User: The target is a DNA/RNA-binding protein Alba-like domain-containing protein from Pentapetalae.

Target sequence: MEAITEGVNNININNNNSNSDSYKKNRIQVSNTKKPLFFYVNLAKRYMQQHNEVELSALGMAIATVVTVAEILKNNGLAIEKKIMTSTVDIKDDSRGRPVQKAKIEIVLGKTANFDELMAAAAAEDGENGDVEEHTA

Starting minibinder: NSPAELKAMETEEMNKLIKVLRRYEKAIKANPKDVIAITLFIKLGEATLELAKSFGLKDFVKQVEKLLKVGRKLKAAN

In silico complex, binder last:
């Protein structure tokens, strides 16, 4: 339940609001949580299905996770990388003795031409047990 | 976690990123007119470089710098 709410920030899709970075409807911020890799893979698939694109972002150690998610989706034929953006951000240190800079990556993935067919085939394999959360969207 | 465990985790993450960068490097060498792929390689390499610097992993910094040089040379040739 909370994972869906965490990833959906779709109040104002027009650019007039100007503050779009932190709550974009198709953005996944990967953190240092212990969520499984495929939690993010599945969430990215859902966002691409709903919005045609997904933006993945990560800091520090989580960068490899975002890159791995993108590579899995590309290797499965579901996604193409449309844009990669890089920056550094300052993070407070744990003792106030030394500030820490962390690398940040943002990757935009778009659907491939085969996306809908591949998603439909995967849903048919899973549907035998009547997954209650299995929604066609 | 111990300092040795942290360094092992950072090294493992860098190894994953280096493998991806080398796969992209092979692709852009095979198709050096693909400006979009070259640009994506450079951006991923820049993020990887910053991560290696933040971990203090000087050997990985050198490896990523060599990879970035390849991508920038290919970009300049376009």
């Amino acid at each position: 339940m909370e994972a869906i709410t965490e990833g959906v920030n779709n109040i104002n899709i027009n650019n007039n609001n100007s503050n779009s970075d932190s709550y974009k409807k198709n953005r996944i911020q990967v953190s240092n949580t212990k969520k499984p890799l495929f939690f993010y893979v599945n969430l990215a698939k859902r966002y691409m299905q709903q919005h045609n694109e997904v933006e993945l972002s990560a800091l520090g150690m989580a960068i490899a996770t975002v890159v791995t998610v993108a590579e899995i989706l590309k290797n499965n034929g579901l996604a193409i990388e449309k844009k990669i953006m890089t920056s550094t951000v300052d993070i407070k240190d744990d003792s106030r003795g030394r500030p820490v800079q962390k690398a940040k990556i943002e990757i935009v993935l778009g659907k491939t031409a085969n996306f809908d067919e591949l998603m439909a085939a995967a849903a048919a394999e899973d549907g035998e047990n009547g997954d209650v959360e299995e929604h066609t969207a | 976690n111990s300092p040795a465990e942290l360094k092992a985790m950072e090294t493992e993450e860098m190894n994953k990123l280096i493998k991806v960068l080398r796969r992209y490097e092979k692709a852009i060498k095979a198709n050096p007119k693909d400006v979009i792929a070259i640009t994506l390689f450079i951006k991923l390499g820049e993020a990887t470089l910053e991560l290696a610097k933040s971990f203090g992993l000087k050997d990985f910094v050198k490896q990523v710098e060599k990879l970035l040089k390849v991508g920038r040379k290919l970009k300049a040739a376009n």

Expert: All structures and outcomes here come from computer prediction, not from measurement.

User: What does L44F/A76K do? The binder's L44, on helix 2, touches target V67, while A76, on helix 3, has no stable contact.

Expert: It ranks lower than the start, which remains the parent. No reliable pose emerges. Phenylalanine may crowd the interface, but this design cannot separate the two mutations.

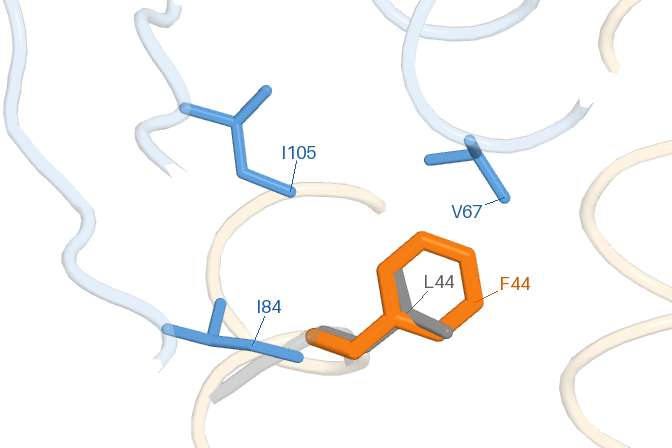
L44F overlaid on the parent's pose, with the old side chain gray, the new one orange and target V67, I84 and I105 blue. Throughout, dashed lines are the polar contacts of just the one model drawn; the discussion ignores those that don't recur across predictions.

User: And L44A/A47S? A47, also on helix 2, rests against target T86 and I105.

Expert: This pair is expected to hurt, and its placement is uncertain. Shortening one side chain and making the other polar may weaken hydrophobic packing.

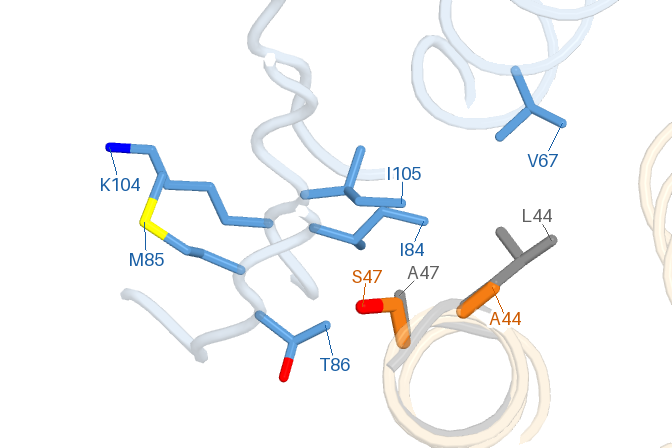
L44A/A47S overlaid on the parent's pose, near target V67, I84, T86 and I105.

User: What about E50G, where the helix 2 glutamate grazes target T88 and A103?

Expert: It ranks level with the parent and is not kept. Glycine makes no lasting contact, suggesting that the glutamate adds little.

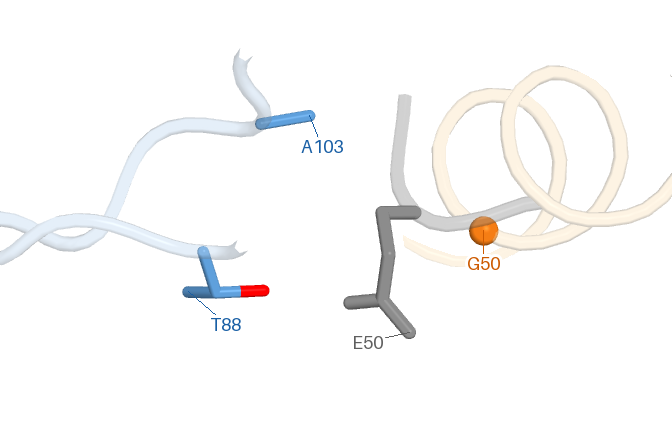
E50G beside target T88 and A103.

User: How does L44V fare against target V67?

Expert: The prediction is essentially unchanged, so the parent stays. Valine still reaches V67, and a somewhat smaller hydrophobic side chain seems sufficient.

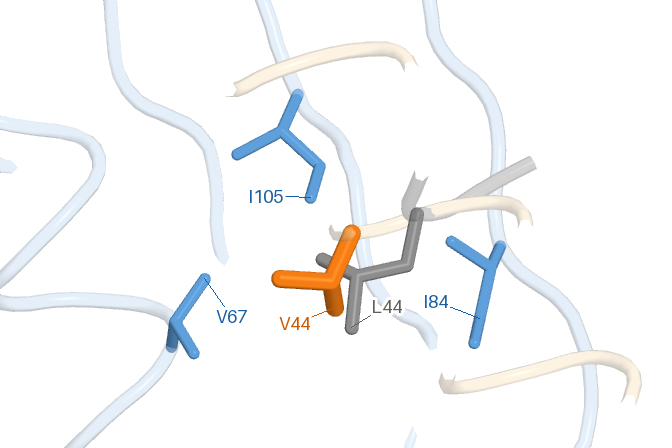
L44V with target V67, I84 and I105.

User: What of L17G/F55H? L17 on helix 1 meets target I63, A64 and V67, and F55 on helix 2 meets target M61.

Expert: It comes out behind, without a dependable pose. Both mutations remove hydrophobic surface and glycine can loosen a helix, so either could be responsible.

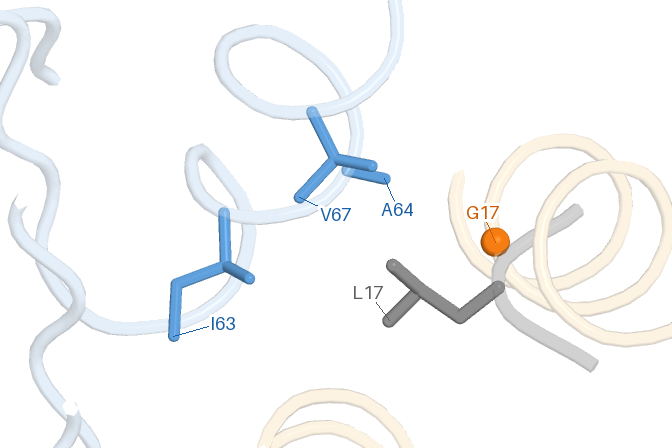
L17G with target I63, A64 and V67.

User: And E50L, at the glutamate that skims target T88 and A103?

Expert: It is expected to enhance affinity greatly, and becomes the parent. Leucine packs against both residues, probably because it can cover their methyl groups without burying a charge.

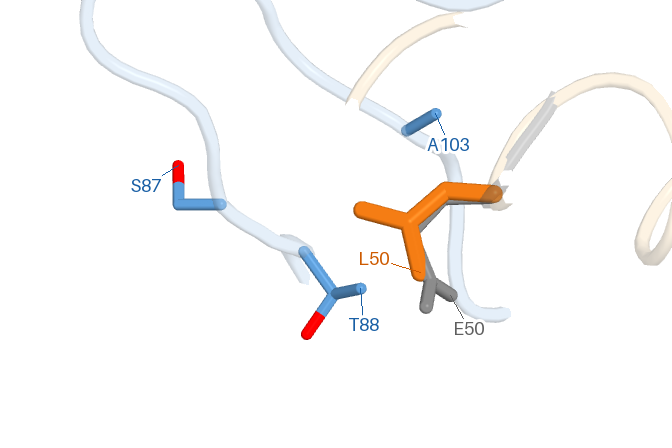
E50L with target S87, T88 and A103.

User: On this parent, what does L44F alone do at the contact with target V67?

Expert: It ranks far lower. F44 touches target V67 and I84, and L50 gains target S87, but binder L17, Y24 and L40 lose their respective contacts with target I63, E81 and K83. The ring seems to shift the binder's seating.

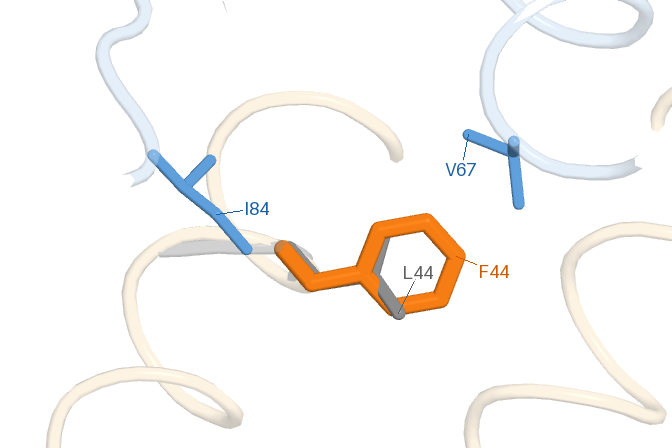
L44F near target V67 and I84, with the parent overlaid on the new pose.

User: What about R23F? R23, on helix 1, forms a salt bridge with target E71.

Expert: Predicted affinity drops sharply, and no clear binding position remains. Phenylalanine cannot pair with a carboxylate, so the lost bridge is a likely cause.

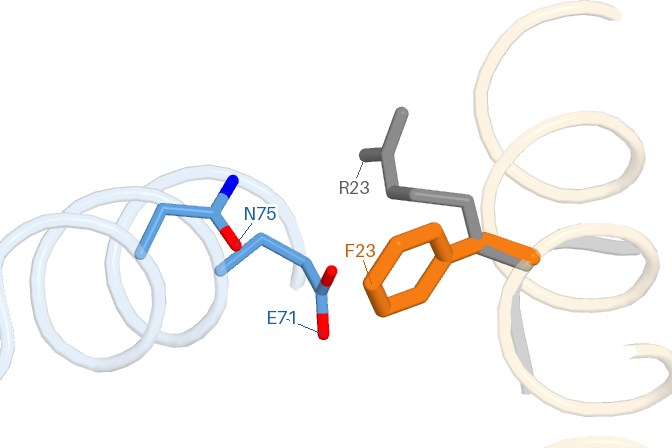
R23F overlaid on the parent's pose, near target E71 and N75.

User: And I36K/L40V on helix 2? I36 has no consistent contact, while L40 lies against target E81, K83 and I84.

Expert: This design comes out ahead and is the new parent. V40 keeps E81 and I84, Y24 adds packing against target E71 and K74, and L44 adds I84. A smaller residue at 40 may let its neighbours settle closer, though K36 could also contribute.

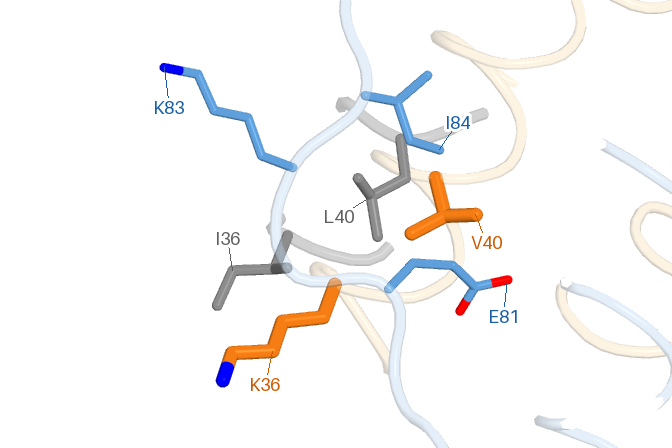
I36K/L40V with target E81, K83 and I84.

User: How about L17F/F55V, where L17 touches target I63, A64 and V67, and F55 touches target M61?

Expert: It is expected to hurt badly, and the pose is unresolved. The ring may overfill position 17, or valine may fall short of M61.

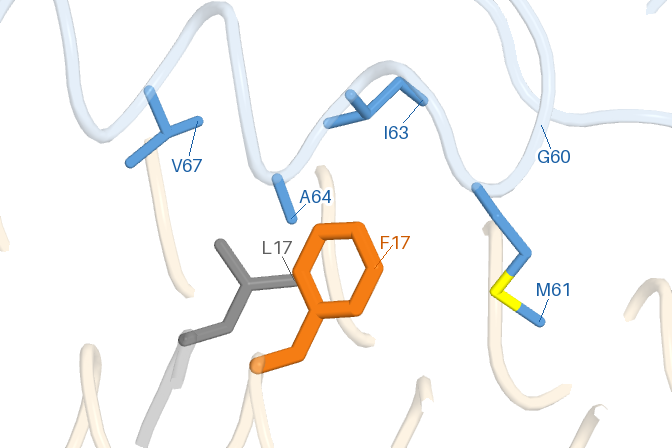
L17F with target I63, A64 and V67.

User: What does Y24R/L50A do? Y24 on helix 1 touches target E71 and K74 and hydrogen-bonds to target E81. L50 now rests on target S87 and A103.

Expert: It roughly ties with the parent, which stays. R24 forms salt bridges with E71 and E81 but lies against the like-charged K74. A50 only brushes A103, and binder L51 loses that residue. The new bridges may offset the lost packing.

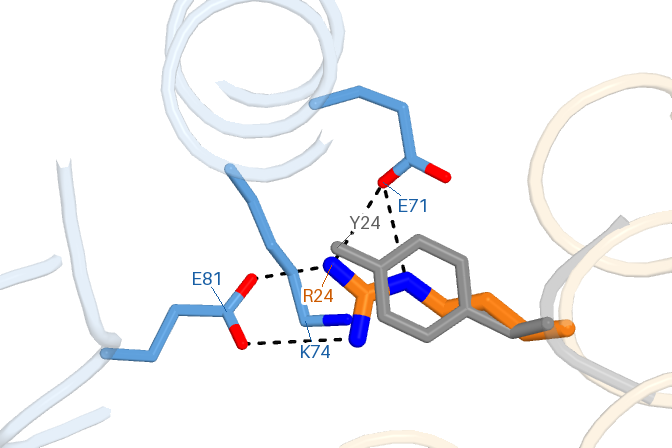
Y24R with target E71, K74 and E81.

User: And K16R, at the helix 1 lysine touching target A64?

Expert: It falls far behind in the prediction. Arginine still touches A64, so the contacts do not explain the drop.

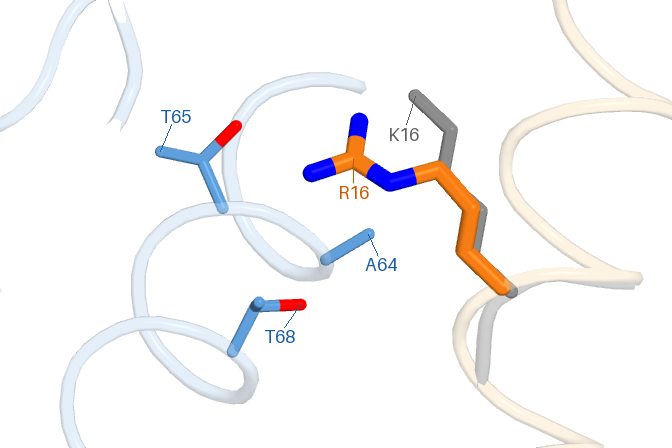
K16R with target A64, T65 and T68.

User: What about E13L/R23F? E13 on helix 1 lies against target M61 and A64, and R23 pairs with target E71.

Expert: This is expected to reduce affinity greatly, with no trustworthy pose. R23F is already damaging alone on an earlier parent, so the role of E13L is unclear.

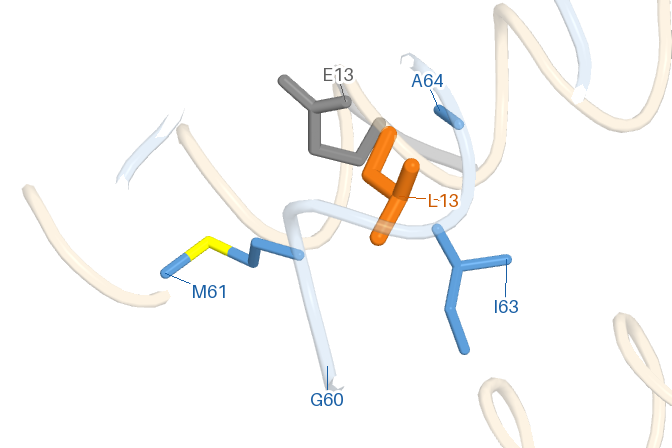
E13L overlaid on the parent's pose, near target M61 and A64.

User: How does S54E fare, at a helix 2 position with no regular target contact?

Expert: The ranking hardly moves, and the parent is retained. E54 packs and forms a salt bridge with target K102, and hydrogen-bonds to the backbone of target A103. Meanwhile, Y24 switches its hydrogen bond from target E81 to E71 and leaves K74, and L44 loses target I84. Gains and losses may cancel.

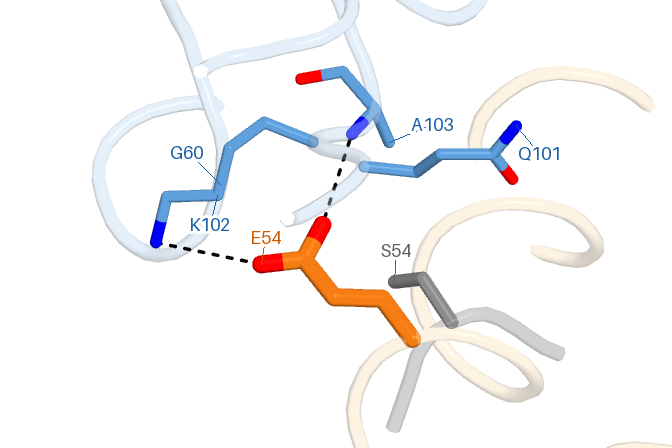
S54E with target Q101, K102 and A103.

User: And E13L/L50F, where E13 meets target M61 and A64, and L50 meets target S87 and A103?

Expert: It ranks much lower and cannot be placed with confidence. Phenylalanine may be too bulky at 50, or the glutamate at 13 may matter.

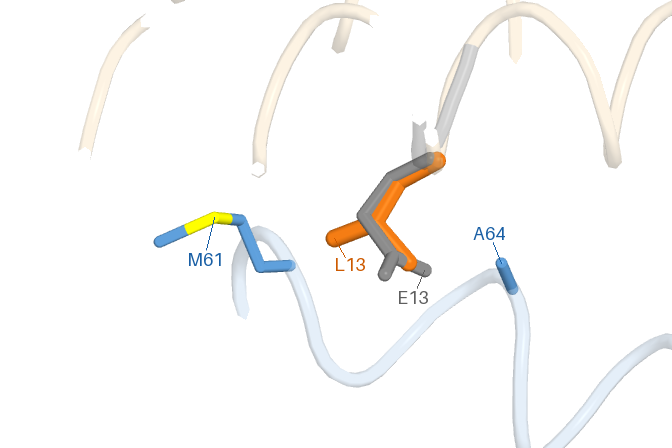
E13L overlaid on the parent's pose, beside target M61 and A64.

User: What of M9F, at the helix 1 methionine touching target M61?

Expert: A large loss of affinity is predicted. F9 keeps M61, but E13 loses it, and Y24 no longer packs against target E71 and K74. A rigid ring may displace the helix where flexible methionine fits.

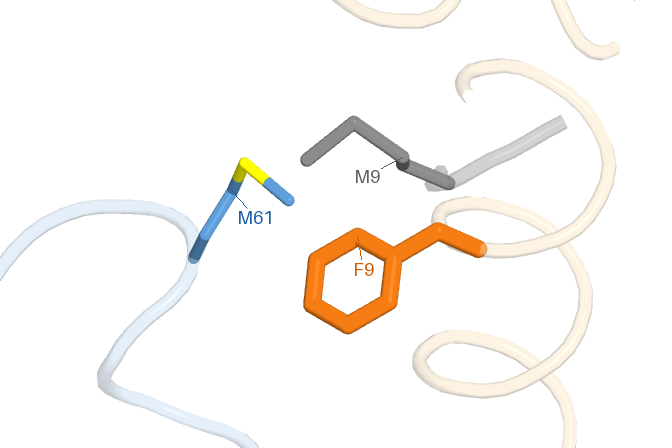
M9F with target M61.

User: And K16M/L50W? K16 contacts target A64, and L50 contacts target S87 and A103.

Expert: It comes out far behind, with no settled pose. Tryptophan may crowd the target's strands, though the loss of K16 could matter as well.

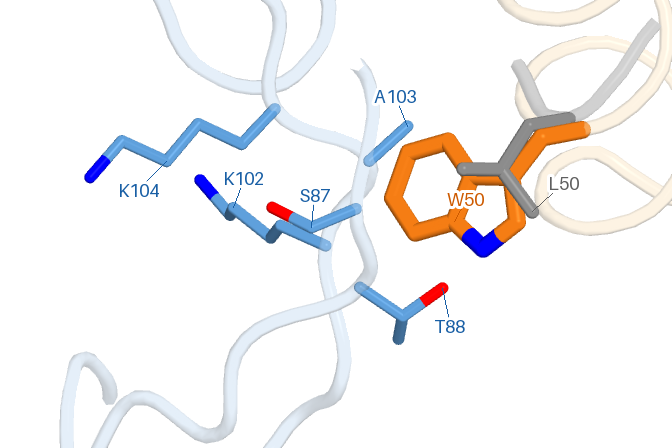
L50W overlaid on the parent's pose, near target S87, T88 and A103.

User: Which design is best overall, and what does this target want?

Expert: The best carries I36K/L40V/E50L and ranks far above the start, with a confidently predicted interface.

Its sequence: NSPAELKAMETEEMNKLIKVLRRYEKAIKANPKDVKAITVFIKLGEATLLLAKSFGLKDFVKQVEKLLKVGRKLKAAN

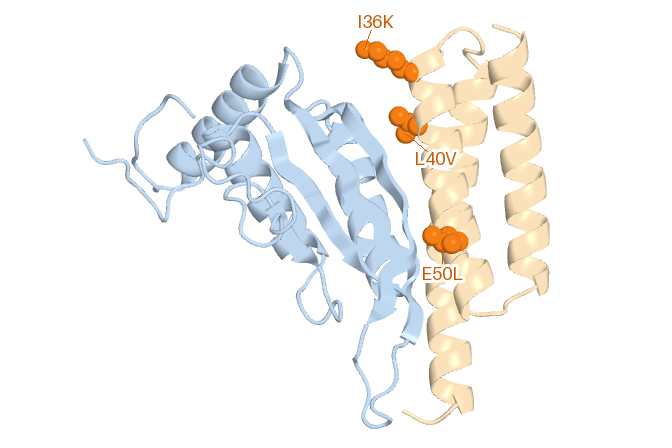
The whole complex, with the target pale blue, the binder pale orange and the side chains of I36K/L40V/E50L as orange spheres.

The predictions favor a largely hydrophobic face across two helices. Binder M9, E13 and F55 surround target M61, while K16, L17 and V20 follow the target helix from I63 to E71. Binder V40, K43 and A47 cover the target's strands, and L44 and L51 reach both helix and strands.

The clearest preference is for leucine over glutamate at 50, beside target A103. Position 44 suits leucine or valine, and valine at 40 is favored together with K36. At the polar edge, the predictions favor keeping R23 opposite target E71, with a residue at 24 that can bond to target E71 or E81.

They disfavor phenylalanine at 9, 23 or 44, and arginine at 16. Aromatic residues at 50 and the replacements at 13, 17 and 55 also look risky, though that evidence comes only from paired mutations.